Client: My target is the ACT domain of the UPF0735 protein Helmi_18680 from Heliobacterium modesticaldum: SVSLLLEHHPGILSRVLNTVAAMEGNILTINQSVPEKGLAPVAFVLDRSRMSVDLPRLLAELRQLTGVRSAQLVGS
My starting nanobody is: EVQLVESGGGLVQPGRSLTLSCAASGFTISGYINGWYRQAPGKQRELVAAIFRGQLIYADSVKGRFTISRDNAKNSIYLQMNSLRPEDTALYYCAADRATTDDEYWGQGTQVTVSS

Here is the predicted structure of the unmutated complex.
Amino acid sequence: SVSLLLEHHPGILSRVLNTVAAMEGNILTINQSVPEKGLAPVAFVLDRSRMSVDLPRLLAELRQLTGVRSAQLVGS
Amino acid sequence: EVQLVESGGGLVQPGRSLTLSCAASGFTISGYINGWYRQAPGKQRELVAAIFRGQLIYADSVKGRFTISRDNAKNSIYLQMNSLRPEDTALYYCAADRATTDDEYWGQGTQVTVSS
């Protein structure tokens, strides 16, 4: 699974999901909490079977998005 | 003029079902990521289900019990909640999100209470 730490910005989840989709990743499940203040942890399980890039490339792209403080693989 | 209005909440017994509806006005919901969130007393708001590019995505806690759907002709989304449990008790919000316009819209919420 992939774990993100997001600043709350309008459209941030959309940007994350669009990035994953652009690399042909498929999200199987998603768990997101939205705290009153601070950063929102998001974890999703990714089906990589049709993904057009490797996982390090996806993580790099996610980290470059405005509002994404961290992106890391949790488990493999 | 942009508005999301949830309906369908109520008090139900464990094991029963409810259908929540969310009607959008002032914008076309199919151009957005649509989702349902919930917040229980004393807890953070959490994502329950989302529609993204025709894909239906669920939180682990509800997968297999809840179904999100969208009716583009009615500009509405729905949440079918089956096998309801006391831990599903929460205020349920409809939301729409689009990165290209930095839009994020929320409804006022509809209360679901699961209690015997």
How does it sit?

Consultant: The structures and binding outcomes here are all predictions, with no measurements behind them. Numbering runs sequentially along each chain. Binder R45, L47 and Y58 make backbone hydrogen bonds along a target strand and its adjoining loop, from I30 to V34. The CDRs cover the target helix bearing S14, R15, L17 and N18.

Client: Binder I33, in CDR1, rests against target S14 and L17. Should I33L be avoided?

Consultant: No, it boosts predicted binding and becomes the running best. Leucine touches target L13 and L17, and binder D97 gains hydrogen bonds to target S14. Branching farther from the backbone may suit this hydrophobic patch.

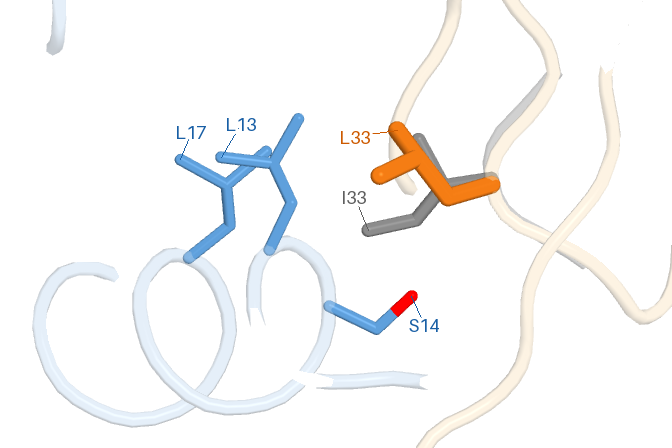
I33L beside target L13, S14 and L17, with the old side chain gray, the new one orange and target residues blue. Here and below, any dashes link polar atoms that lie close in one sampled model; the text follows the consensus of the predictions, so the two can differ.

Client: Binder Q55, in CDR2, now only grazes target N26. How does Q55Y change affinity?

Consultant: Predicted affinity falls sharply, so Q55 stays. No reliable pose emerges, and glutamine's slight contact doesn't explain so large a loss.

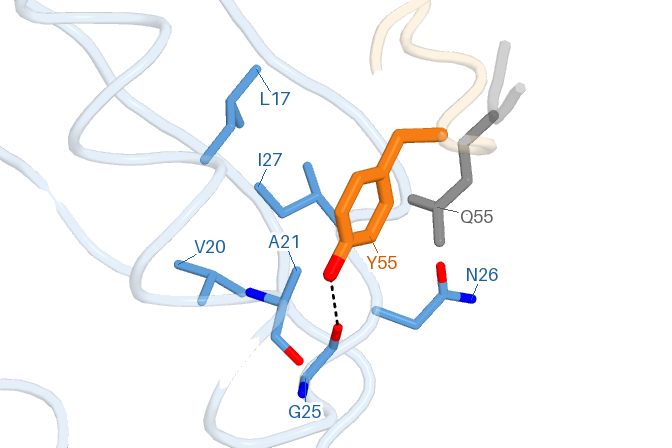
Q55Y near target A21, N26 and I27.

Client: Binder F52 lies against target L17 and N18, binder I57 against target I27, T29 and I30, and binder R98 skims target G11 and S14. Would a variant with F52N, I57M and R98G lose grip?

Consultant: No, its modelled grip tightens, and all three swaps carry forward. N52 hydrogen-bonds to target N18, M57 spans target L17 and I27, and G98 remains peripheral. Matching polar with polar and hydrophobic with hydrophobic plausibly helps, though no single swap can take the credit.

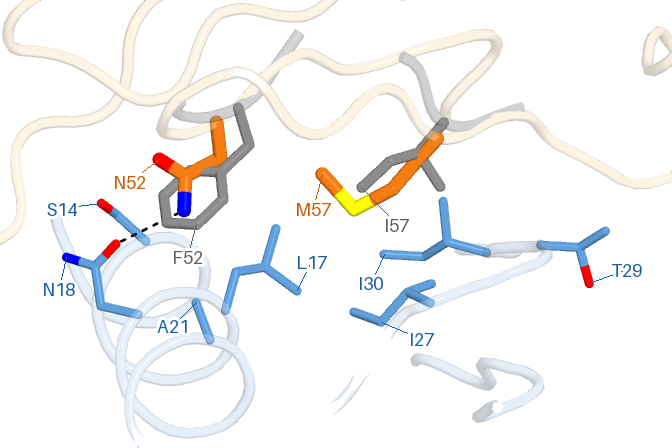
F52N and I57M with target L17, N18 and I27.

Client: Binder L33 touches target L13, S14 and L17, and binder E104 touches target P10. Say what L33Q with E104M does to the interaction.

Consultant: The pair loosens the predicted interaction and is dropped. M104 still meets target P10, but Q33 keeps only target L17, and binder D97 loses some of its hold. A polar amide may suit the hydrophobic patch poorly, though E104M could contribute.

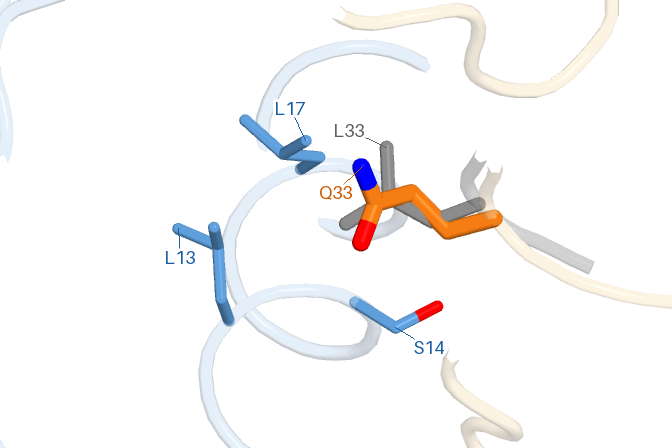
L33Q with target L13, S14 and L17.

Client: Binder D103, in CDR3, hardly reaches target P10 and G11. Is D103V an upgrade or a downgrade?

Consultant: Neither; it is a predicted sideways move, and D103 stays. Valine only brushes target P10, so this side chain probably contributes little.

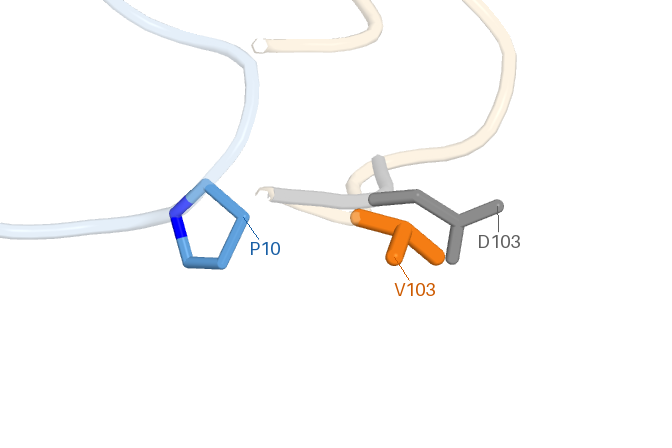
D103V beside target P10.

Client: I need a binder at least as good as the running best, whose M57 covers target L17 and I27. Does M57F clear that bar?

Consultant: Yes, it is expected to match it, though M57 is kept. Phenylalanine covers the same residues, suggesting that another large hydrophobic side chain can serve here.

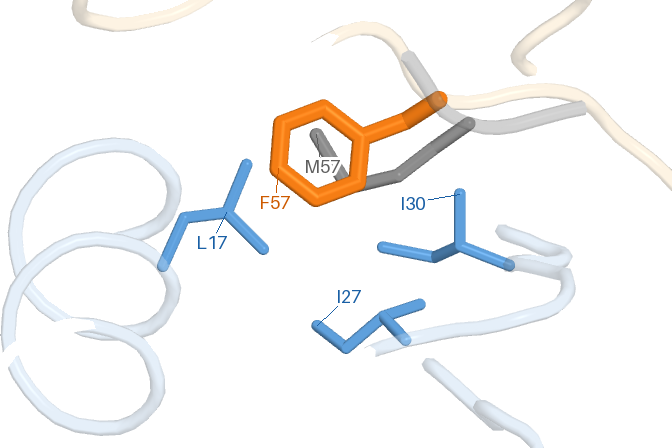
M57F with target L17, I27 and I30.

Client: Binder N52 hydrogen-bonds to target N18, while binder M57 spans target L17 and I27. Should N52V with M57I be avoided?

Consultant: Yes, predicted binding drops steeply, and neither is kept. V52 touches target L17 but cannot make the hydrogen bond, and I57 trades target L17 for I30. Binder Y37 also loses its bond to target Q32. The lost polar contacts may explain part of the drop.

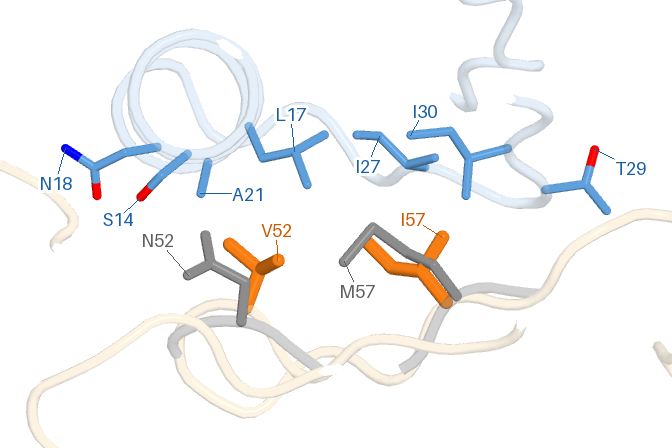
N52V and M57I among target L17, N18, I27 and I30.

Client: Binder R53 hydrogen-bonds to target N18, binder M57 meets target L17 and I27, and binder A99 sits against target S14 and R15. Describe the affinity change from R53Y, M57G and A99Y together.

Consultant: Predicted affinity plunges, with no dependable pose, so the running best stands. Glycine removes a hydrophobic side chain, and the tyrosines may disrupt bonding or crowd the helix, but these effects can't be separated.

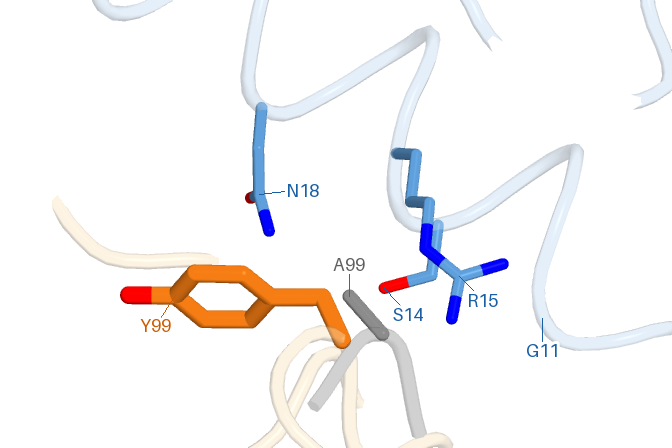
A99Y with target G11, S14, R15 and N18.

Client: Binder N34, in CDR1, has no lasting target contact, and binder D102, in CDR3, forms a salt bridge with target R15. Would N34M with D102E lose grip?

Consultant: No, the computed grip tightens, making this the running best. E102 keeps the salt bridge, M34 still has no lasting contact, and binder D97 gains a hydrogen bond to the backbone of target L13. Glutamate's extra reach or an internal effect of methionine might seat CDR3 better; the contacts don't say which.

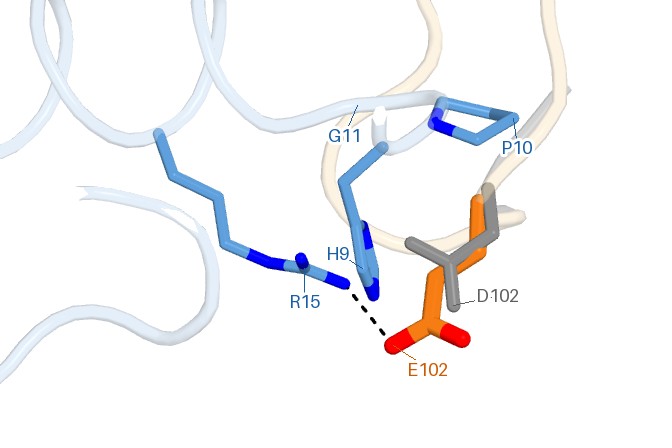
D102E with target P10, G11 and R15.

Client: Binder G98 grazes target G11, and binder E104 leans on target P10. What do G98N and E104Q together do to the interaction?

Consultant: Nothing notable; the predicted interaction holds, and neither is adopted. N98 remains marginal, and Q104 still meets target P10, a contact that apparently needs no charge.

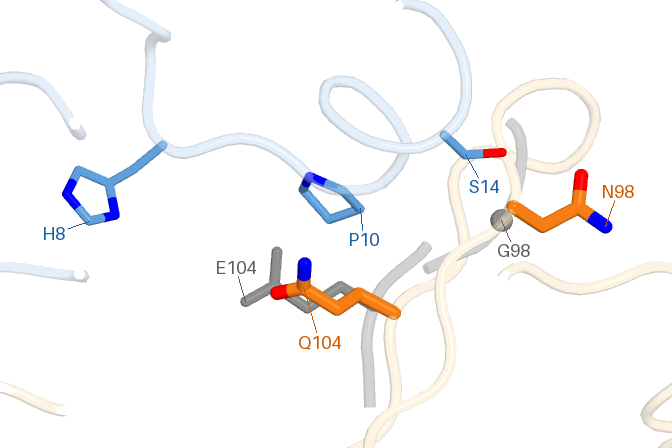
G98N and E104Q near target H8, P10 and S14.

Client: Binder D97 hydrogen-bonds to the backbone of target G11, L13 and S14, and binder A99 lies against target S14 and R15. Is D97Q with A99E an upgrade or a downgrade?

Consultant: A predicted downgrade, so both are left behind. E99 adds a hydrogen bond to target N18, but Q97 only skims the residues aspartate held. Losing those backbone bonds probably outweighs the gain.

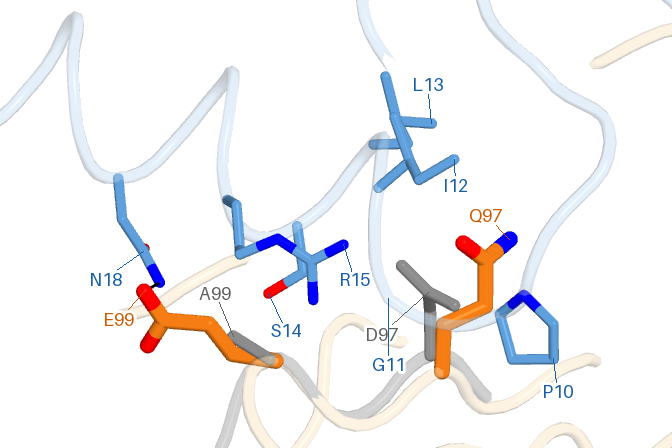
D97Q and A99E with target G11, L13, S14, R15 and N18.

Client: Binder L33 covers target L13, S14 and L17, and binder N52 bonds to target N18. Is L33D with N52V at least as good as the running best?

Consultant: No, it falls far short in the prediction, lacks a trustworthy pose and is discarded. Burying a charge against leucines is likely costly, as is giving up asparagine's hydrogen bond.

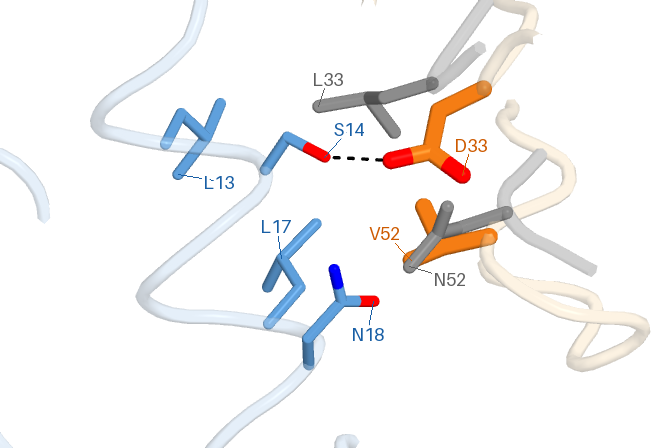
L33D and N52V with target L13, S14, L17 and N18.

Client: Binder D97 holds the target backbone at G11, L13 and S14. Should D97T alone be avoided?

Consultant: Yes, predicted binding drops heavily, with no convincing pose, so D97 stays. The first turn of a helix exposes backbone NH groups that a carboxylate can cap. Threonine, shorter and uncharged, probably cannot do that job here.

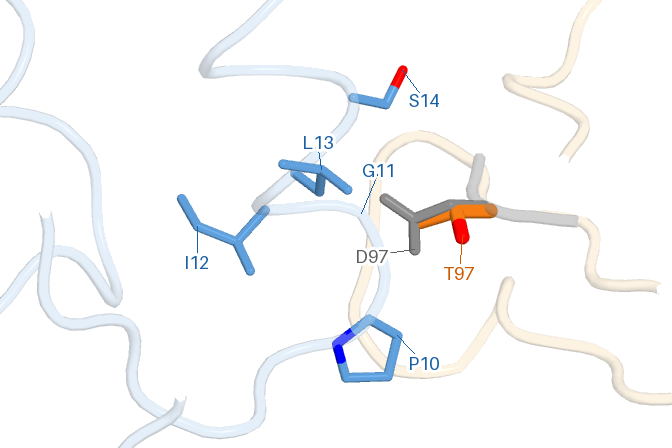
D97T laid onto the earlier design's pose, beside target G11, L13 and S14.

Client: Binder L33 contacts target L13, S14 and L17, while binder G98 brushes target G11. Describe the affinity change from L33V with G98S.

Consultant: Predicted affinity holds steady, and the running best is unchanged. V33 keeps target S14 and L17, and S98 makes little contact. Valine misses target L13, so hydrophobic character may matter more than that particular contact.

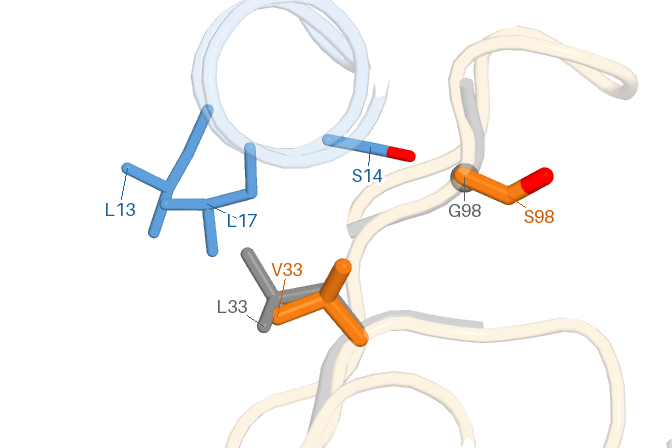
L33V and G98S with target L13, S14 and L17.

Client: Binder M57 rests on target L17 and I27, and binder E102 pairs with target R15. Would M57I with E102D lose grip?

Consultant: Yes, its modelled grip loosens, so neither reversion is kept. I57 touches target L17, I27 and I30, and D102 retains the salt bridge, but binder A59 loses its backbone bond to target I30. Isoleucine's branching may disturb the strand pairing, or the shorter acid may fit less well.

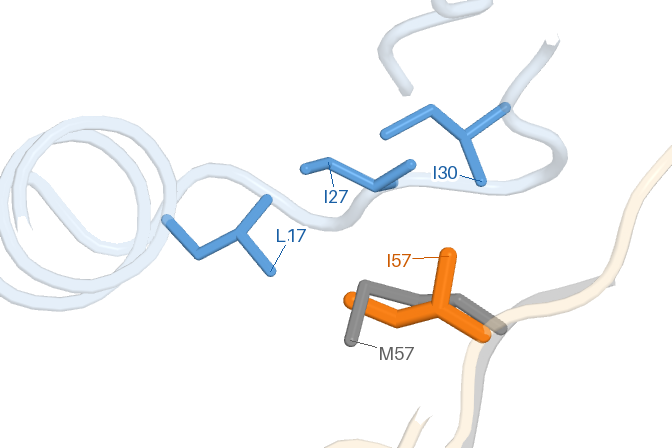
M57I beside target L17, I27 and I30.

Client: Binder A59 pairs backbone to backbone with target I30, binder D97 caps the target helix, and binder D103 skims target P10 and G11. Say what A59L, D97L and D103N do together.

Consultant: They greatly loosen the predicted interaction, leave no credible pose and are not kept. Leucine cannot replace aspartate's hydrogen bonds, a likely cause, though the other swaps may share the blame.

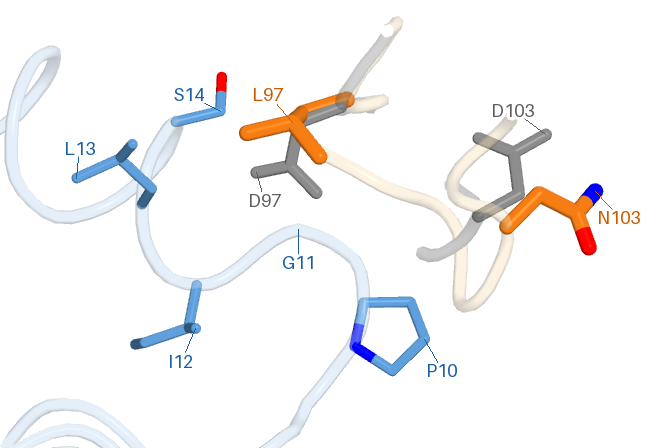
D97L and D103N laid onto the earlier design's pose, near target P10, G11, L13 and S14.

Client: Binder A59 bonds to target I30, and binder E102 bridges to target R15. Is A59L with E102S an upgrade or a downgrade?

Consultant: A large predicted downgrade, so the running best stands. S102 makes a hydrogen bond to target R15 in place of the salt bridge. L59 only grazes target I30 and N31, and binder D60 loses its bonds to target N31. Both bulk beside the strand and the missing charge may hurt.

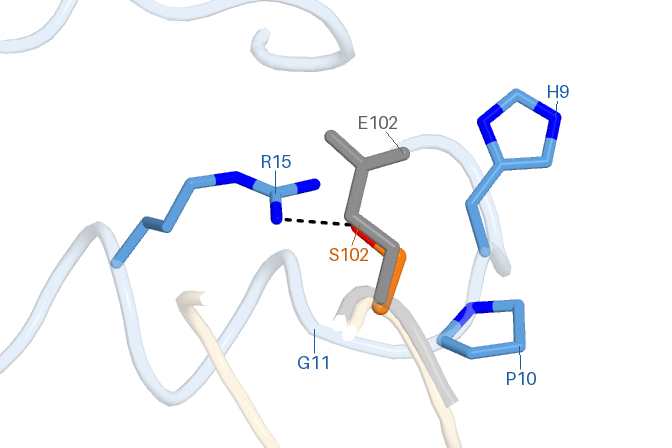
E102S with target P10, G11 and R15.

Client: Which design is best overall?

Consultant: The one carrying I33L, N34M, F52N, I57M, R98G and D102E: EVQLVESGGGLVQPGRSLTLSCAASGFTISGYLMGWYRQAPGKQRELVAAINRGQLMYADSVKGRFTISRDNAKNSIYLQMNSLRPEDTALYYCAADGATTEDEYWGQGTQVTVSS
It is predicted to bind far better than the start, with moderate confidence in its modelled interface.

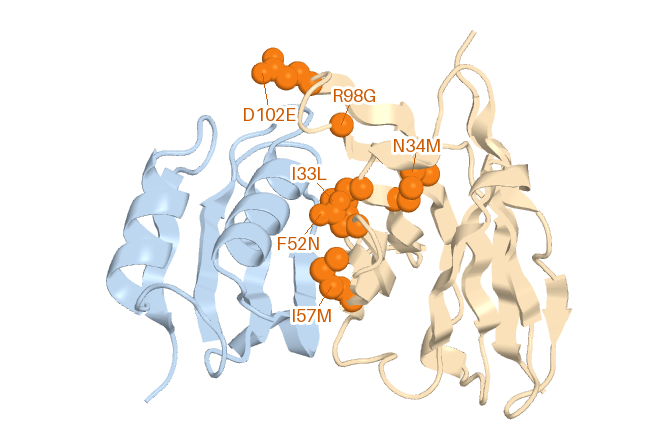
The final complex, with the target pale blue, the binder pale orange and side chains that differ from the start as orange spheres.

Client: What does this target want from a binder?

Consultant: At the target helix, the predictions favor aspartate at binder position 97 to cap the backbone, an aliphatic residue such as leucine at 33, and methionine or phenylalanine at 57. Combined swaps also point to binder asparagine at 52 for target N18, glutamate at 102 for target R15, and a small residue at 99.

Along the target strand and its loop, binder Y37, R45, L47, Y58, A59 and D60 carry the contact, and position 59 probably needs to stay small. Binder positions 98, 103 and 104 appear more tolerant. The predictions argue most directly against replacing D97 or putting tyrosine at 55, and more tentatively against polar residues at 33, valine at 52, isoleucine or glycine at 57, and losing the charge at 102.